A phenylalanine on one strand of the target, a bacterial DUF2185 domain-containing protein, lies within reach of all three CDR loops of the starting nanobody. The structures and binding effects described here come from computation, not from experiment.

Target sequence: MIEPWPFLDPRNVAVFTTQSVLENRAPILMVTHDEDDGSWQFLDGTVPKTEDGRIMGLEEIVSKDHSILELADLPEGWMAYRQTPLSPWKRMKHGSSNYEE

Starting nanobody: QVQLQESGGGLVQAGGSLRLSCAASGITLSTYRAAWYRQTPGKQRERIAIINIGGTTRYVDSVKGRFTISRDDAKNTMYLQMNSLIPEDTAVYYCNLERRLLGVDEDFWGRGTQVTVSS

Numbering is sequential along each chain and follows no antibody scheme. The target's phenylalanine, Phe16, shares the site with an acidic loop (Glu35 to Asp37) and hydrophobic residues such as Met30, Leu43 and Pro48. Each design makes replacements in the binder and is compared with the parent sequence, the best found up to that point.

## Design 1

I53W + L102Y + G103M ranks about level with the parent sequence, which is retained. In CDR2, Trp53 keeps target Phe16 and adds a hydrogen bond to the target's Ala14 backbone. In CDR3, Met103 reaches target Val47, but Tyr102 gives up leucine's contact with target Leu43 and its neighbours. Gains and losses may cancel.

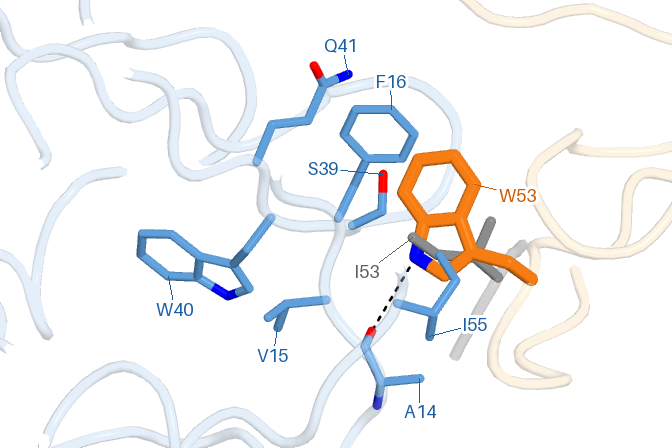
I53W beside target Ala14, Phe16, Ser39 and Ile55, with the old side chain gray, the new one orange and target residues blue. Only one of the repeated predictions is pictured each time, with dashes for its possible hydrogen bonds; the discussion ignores those that don't recur across predictions.

## Design 2

N52H + G54A + G103S ranks lower. Binder Asn52, in CDR2, hydrogen-bonds to the backbone of target Asp37, and the bulkier histidine may be unable to do so. The variant cannot be placed reliably, however, and either glycine replacement could also contribute.

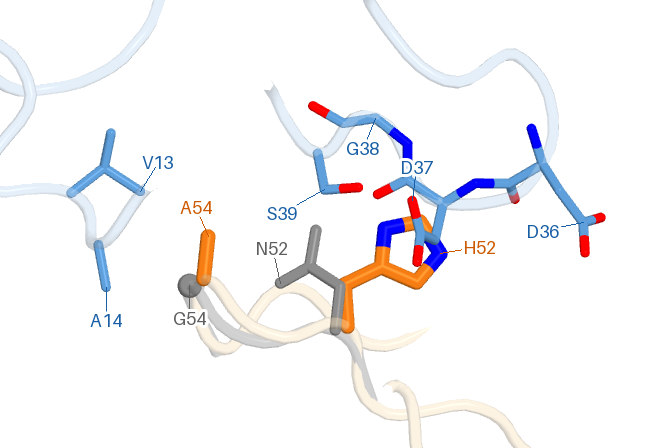
N52H and G54A, laid onto the earlier design's pose, near target Val13, Ala14, Asp37 and Ser39.

## Design 3

With S30E, the nanobody is predicted to bind more weakly. The CDR1 serine only grazes target Ile55, and the variant's position is uncertain. Added charge may be unwelcome beside a hydrophobic residue, but so faint a contact explains little.

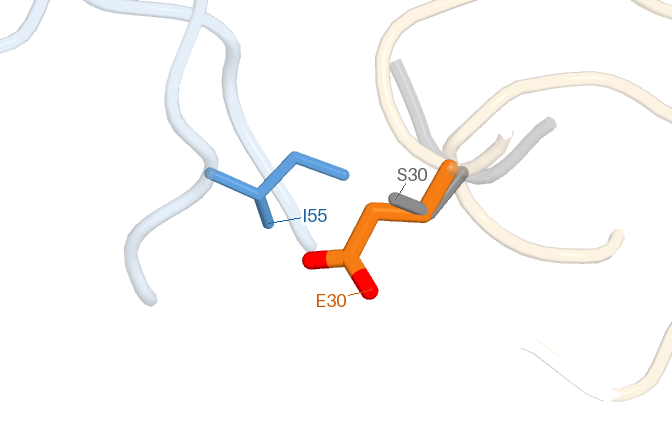
S30E near target Ile55.

## Design 4

T56I + E106L ranks below the parent sequence and yields no dependable model of the complex. Binder Thr56 only brushes target Asp37, whereas Glu106 in CDR3 hydrogen-bonds to target Thr50. Leucine cannot make that bond, although the two replacements are not separated.

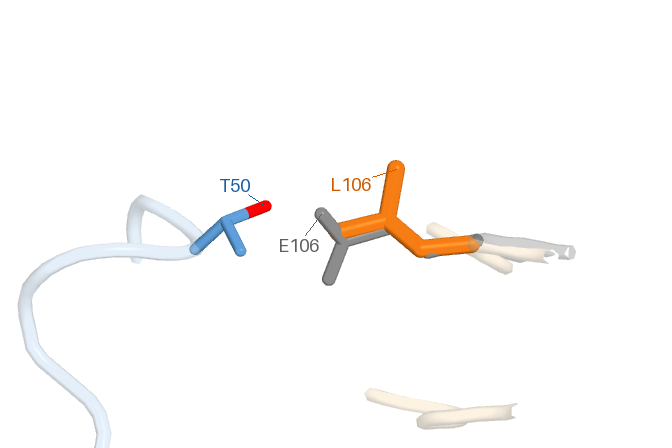
E106L near target Thr50.

## Design 5

R99Y is predicted to bind far more tightly and becomes the parent sequence. The CDR3 arginine lies against target Phe16 and hydrogen-bonds to the target's Thr50 backbone. Tyrosine gives up that bond and rests against both residues, its rigid aromatic ring probably suiting the phenylalanine better than a flexible, charged chain does.

Nearby, binder Arg100 gains a salt bridge to target Asp37, and binder Leu102 a backbone hydrogen bond to target Gln41. The hydrogen bond from binder Glu106 disappears, so it is evidently dispensable here.

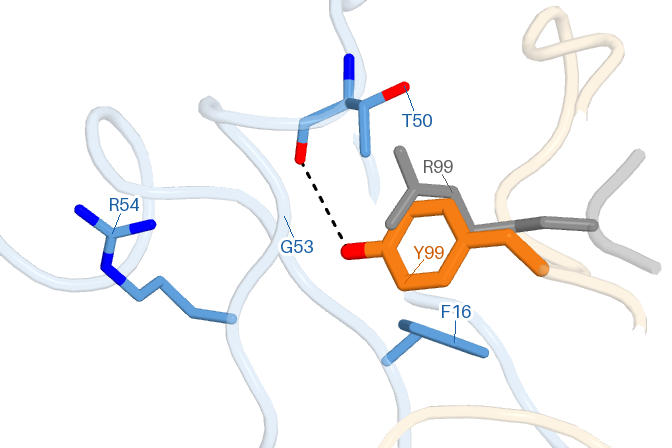
R99Y among target Phe16, Thr50, Gly53 and Arg54.

## Design 6

G54N + E98R ranks lower. Where glycine hardly meets the target, binder Asn54 touches target Val13 and hydrogen-bonds to the target's Ala14 backbone. Binder Arg98 forms a new salt bridge to target Glu100. Yet binder Ile53 loses target Val15 and binder Leu101 loses target Phe16, suggesting that the additions disturb existing packing.

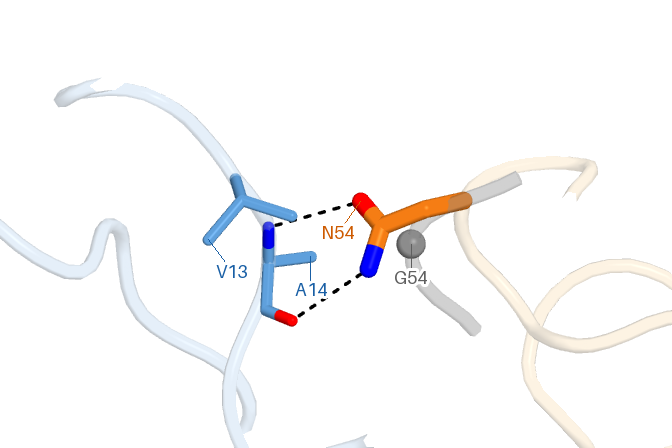
G54N beside target Val13 and Ala14.

## Design 7

E98R alone ranks far lower, with no reliable placement on the target. The original CDR3 glutamate makes no steady target contact, so contacts do not explain the loss. Reversing its charge may disturb the loop itself.

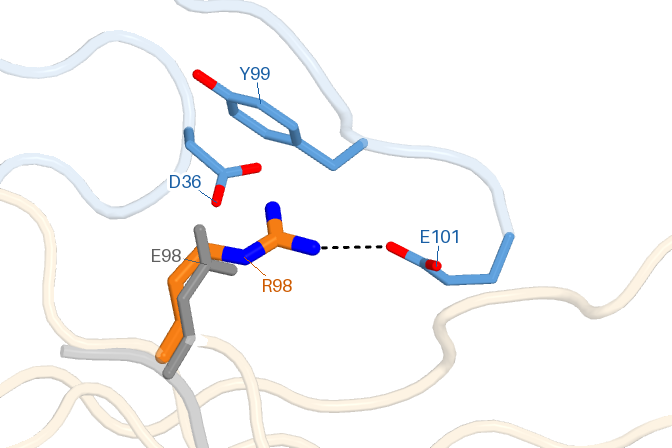
E98R with target Asp36, Tyr99 and Glu101.

## Design 8

For G54N alone, predicted binding is far weaker. The asparagine again bonds to the backbone of target Ala14, but binder Tyr99 loses target Phe16, binder Ile53 loses target Val15, and binder Arg58 loses its hydrogen bond to the target's Glu35 backbone. In this background the new bond seems to cost more than it brings.

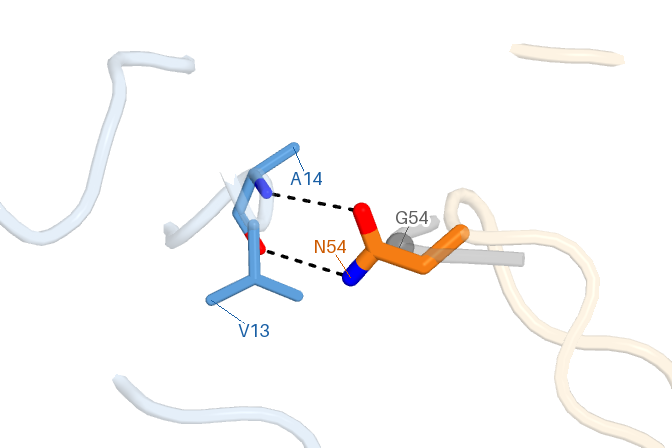
G54N next to target Val13 and Ala14.

## Design 9

Y99N + L101I ranks far below the parent sequence, and its binding mode is unresolved. Both original CDR3 residues touch target Phe16, with binder Leu101 also reaching target Pro48. Asparagine removes the aromatic ring and isoleucine moves the branch point, so either could spoil the fit.

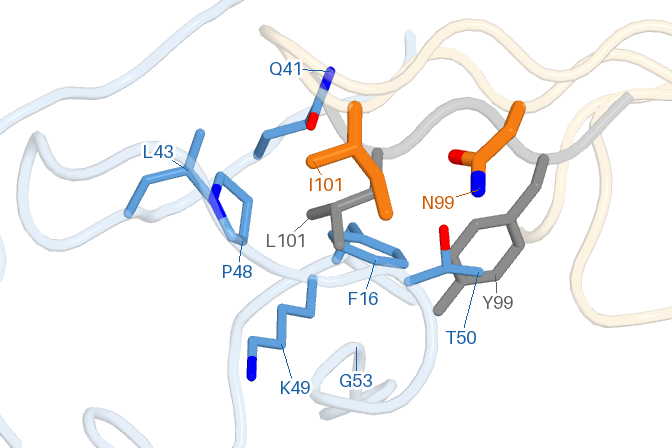
Y99N and L101I among target Phe16, Pro48 and Thr50.

## Design 10

R33G + G54S is predicted to bind more weakly. Binder Ser54 gains a hydrogen bond to the target's Ala14 backbone, but glycine in CDR1 abolishes Arg33's salt bridges to target Asp36 and Asp37. That loss is a plausible cause, even though binder Arg100 now pairs with target Asp36; the serine may also contribute.

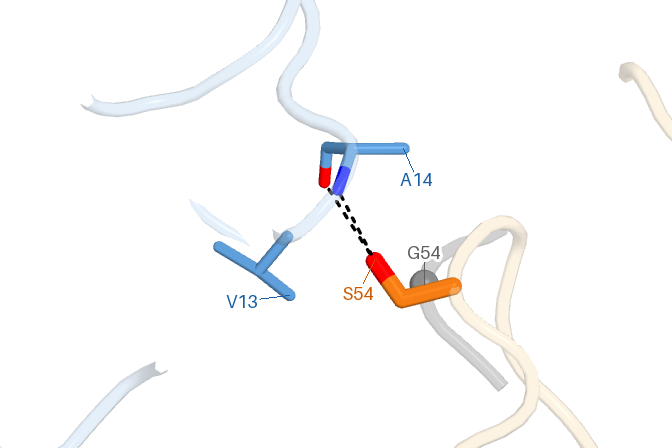
G54S beside target Val13 and Ala14.

## Design 11

Y99R + R100K + V104D ranks far lower and has no trustworthy placement. It undoes the favourable tyrosine, alters the arginine that bridges to target Asp34 and Asp37, and puts a charge where valine meets target Pro48, Lys49 and Thr50. Given design 5, the reversion is the likeliest cause.

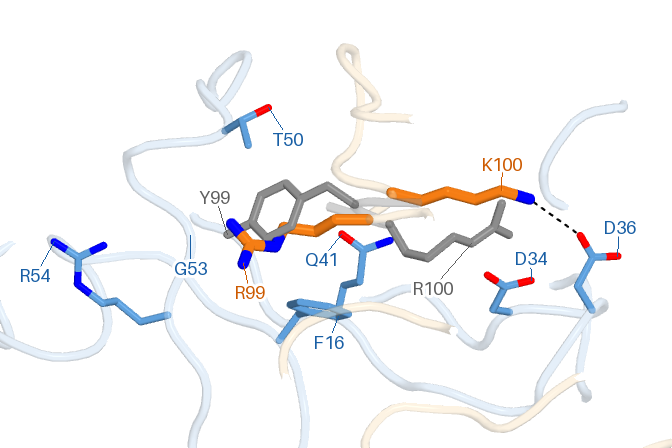
Y99R and R100K near target Phe16, Asp34, Gln41 and Thr50.

## Design 12

G54N + V104D + D105I ranks higher, and all three replacements enter the parent sequence. Binder Asp104 leaves target Pro48 but stays against target Lys49 and Thr50, hydrogen-bonding to the latter's backbone. Binder Ile105 only skims that threonine, and binder Arg100 loses its salt bridges.

Binder Asn54 makes its usual bond to target Ala14, while binder Tyr99 now keeps target Phe16 and adds target Gly53. Since G54N alone ranks far lower, its effect appears to depend on context, and no single replacement can take the credit.

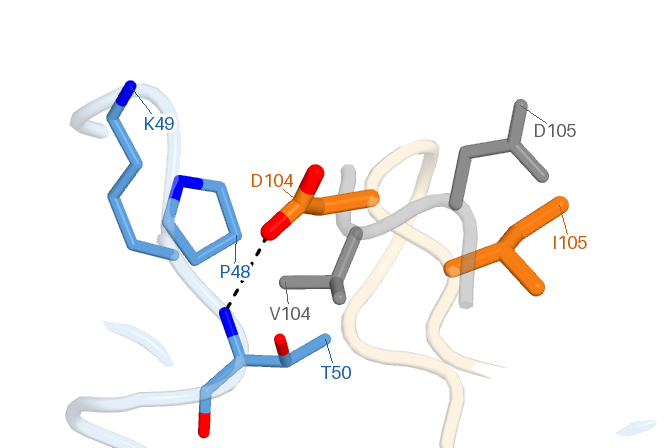
V104D and D105I beside target Pro48, Lys49 and Thr50.

## Design 13

With L101F, predicted binding is far weaker and the complex cannot be modelled with confidence. The CDR3 leucine rests against target Pro48. Phenylalanine is also hydrophobic but larger and flatter, which suggests that shape matters at this position.

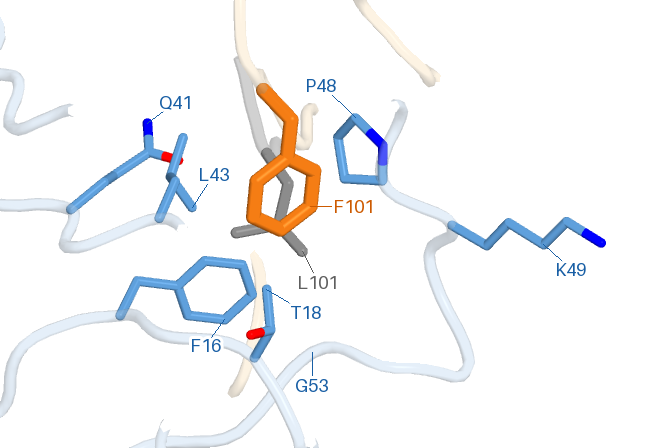
L101F among target Phe16, Leu43 and Pro48.

## Design 14

T57P + G103D is predicted to bind more tightly and is carried forward. Neither position contacts the target steadily, before or after, so the contacts leave the gain unexplained. Proline in CDR2 and the loss of glycine in CDR3 might restrain the loops in useful conformations.

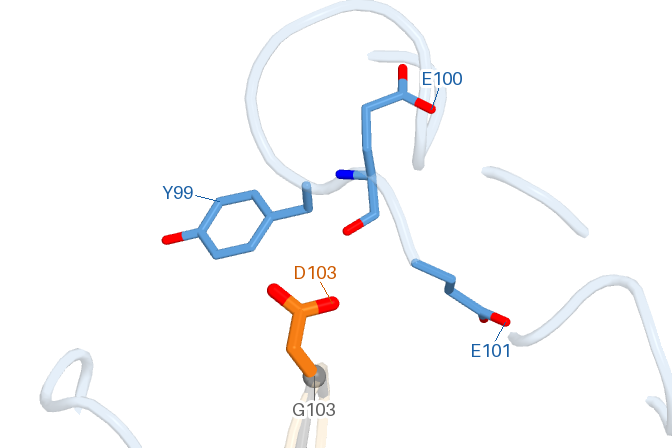
G103D with target Tyr99, Glu100 and Glu101.

## Design 15

N54I + D104I ranks far lower, with no credible placement. In the parent sequence, these binder residues hydrogen-bond to the backbone of target Ala14 and Thr50, respectively. Isoleucine has no polar side-chain group and is branched near the backbone, so lost bonds or crowding at either position may be responsible.

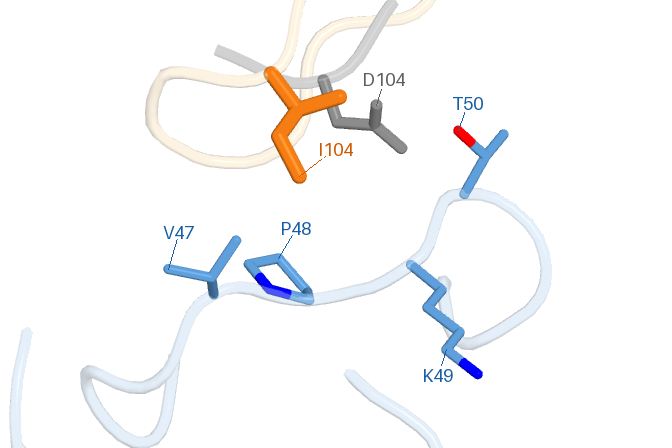
D104I near target Pro48, Lys49 and Thr50.

## Design 16

T31N + N52P + L102Y also ranks far lower. Binder Asn31 largely loses threonine's contact with target Ile55, Pro52 lacks asparagine's hydrogen bond to target Asp37, and binder Arg33 loses its salt bridge to target Asp36. Binder Tyr102 preserves leucine's contacts, so the weakened hold on the acidic loop is the more plausible explanation.

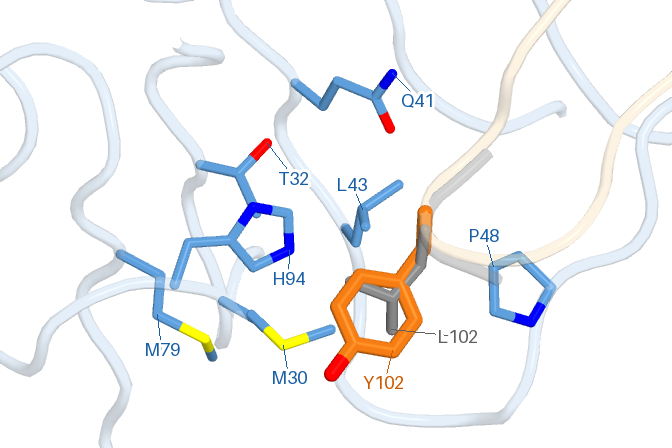
L102Y among target Met30, Gln41, Leu43 and Pro48.

## What the predictions favor

The best overall is design 14, which carries G54N + T57P + R99Y + G103D + V104D + D105I. It ranks far higher than the starting nanobody, and its interface is modelled with confidence.

Final nanobody: QVQLQESGGGLVQAGGSLRLSCAASGITLSTYRAAWYRQTPGKQRERIAIININGTPRYVDSVKGRFTISRDDAKNTMYLQMNSLIPEDTAVYYCNLEYRLLDDIEDFWGRGTQVTVSS

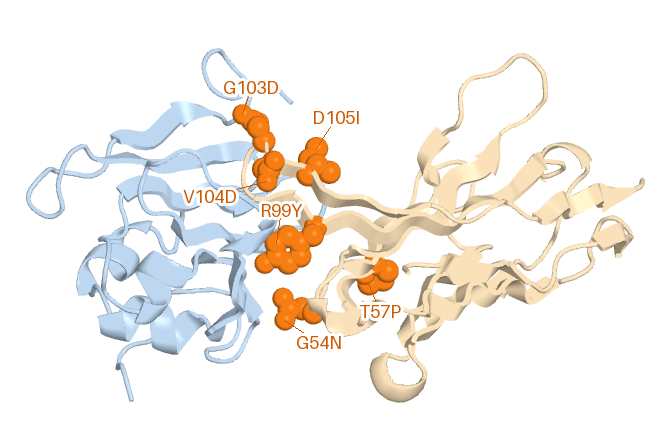
The final complex, with the target pale blue, the binder pale orange and side chains that differ from the start as orange spheres.

The predictions favor hydrophobic cover for target Phe16, supplied by binder Ile53 and an aromatic residue at 99. Tyrosine there is the only replacement to improve the ranking on its own. Leucines at binder positions 101 and 102 meet target Pro48, with the latter also reaching target Met30 and Leu43, while the binder backbone at 100 and 102 bonds to target Gln41.

The target's acidic patch is matched by positive charge: binder Arg33 and framework Arg47 pair with target Asp36, and binder Arg58 with target Glu76. Small polar side chains at binder positions 52, 54 and 104 accompany hydrogen bonds to the target backbone at Asp37, Ala14 and Thr50, although Asn54 is favored only alongside other changes.

The clearest things to avoid in the binder are phenylalanine at 101, arginine at 98 and glutamate at 30. Removing Arg33 or Asn52 also looks unfavorable, though each is tested only in combination. An added hydrogen bond or salt bridge is no assurance of tighter predicted binding, particularly when packing against target Phe16 is lost with it.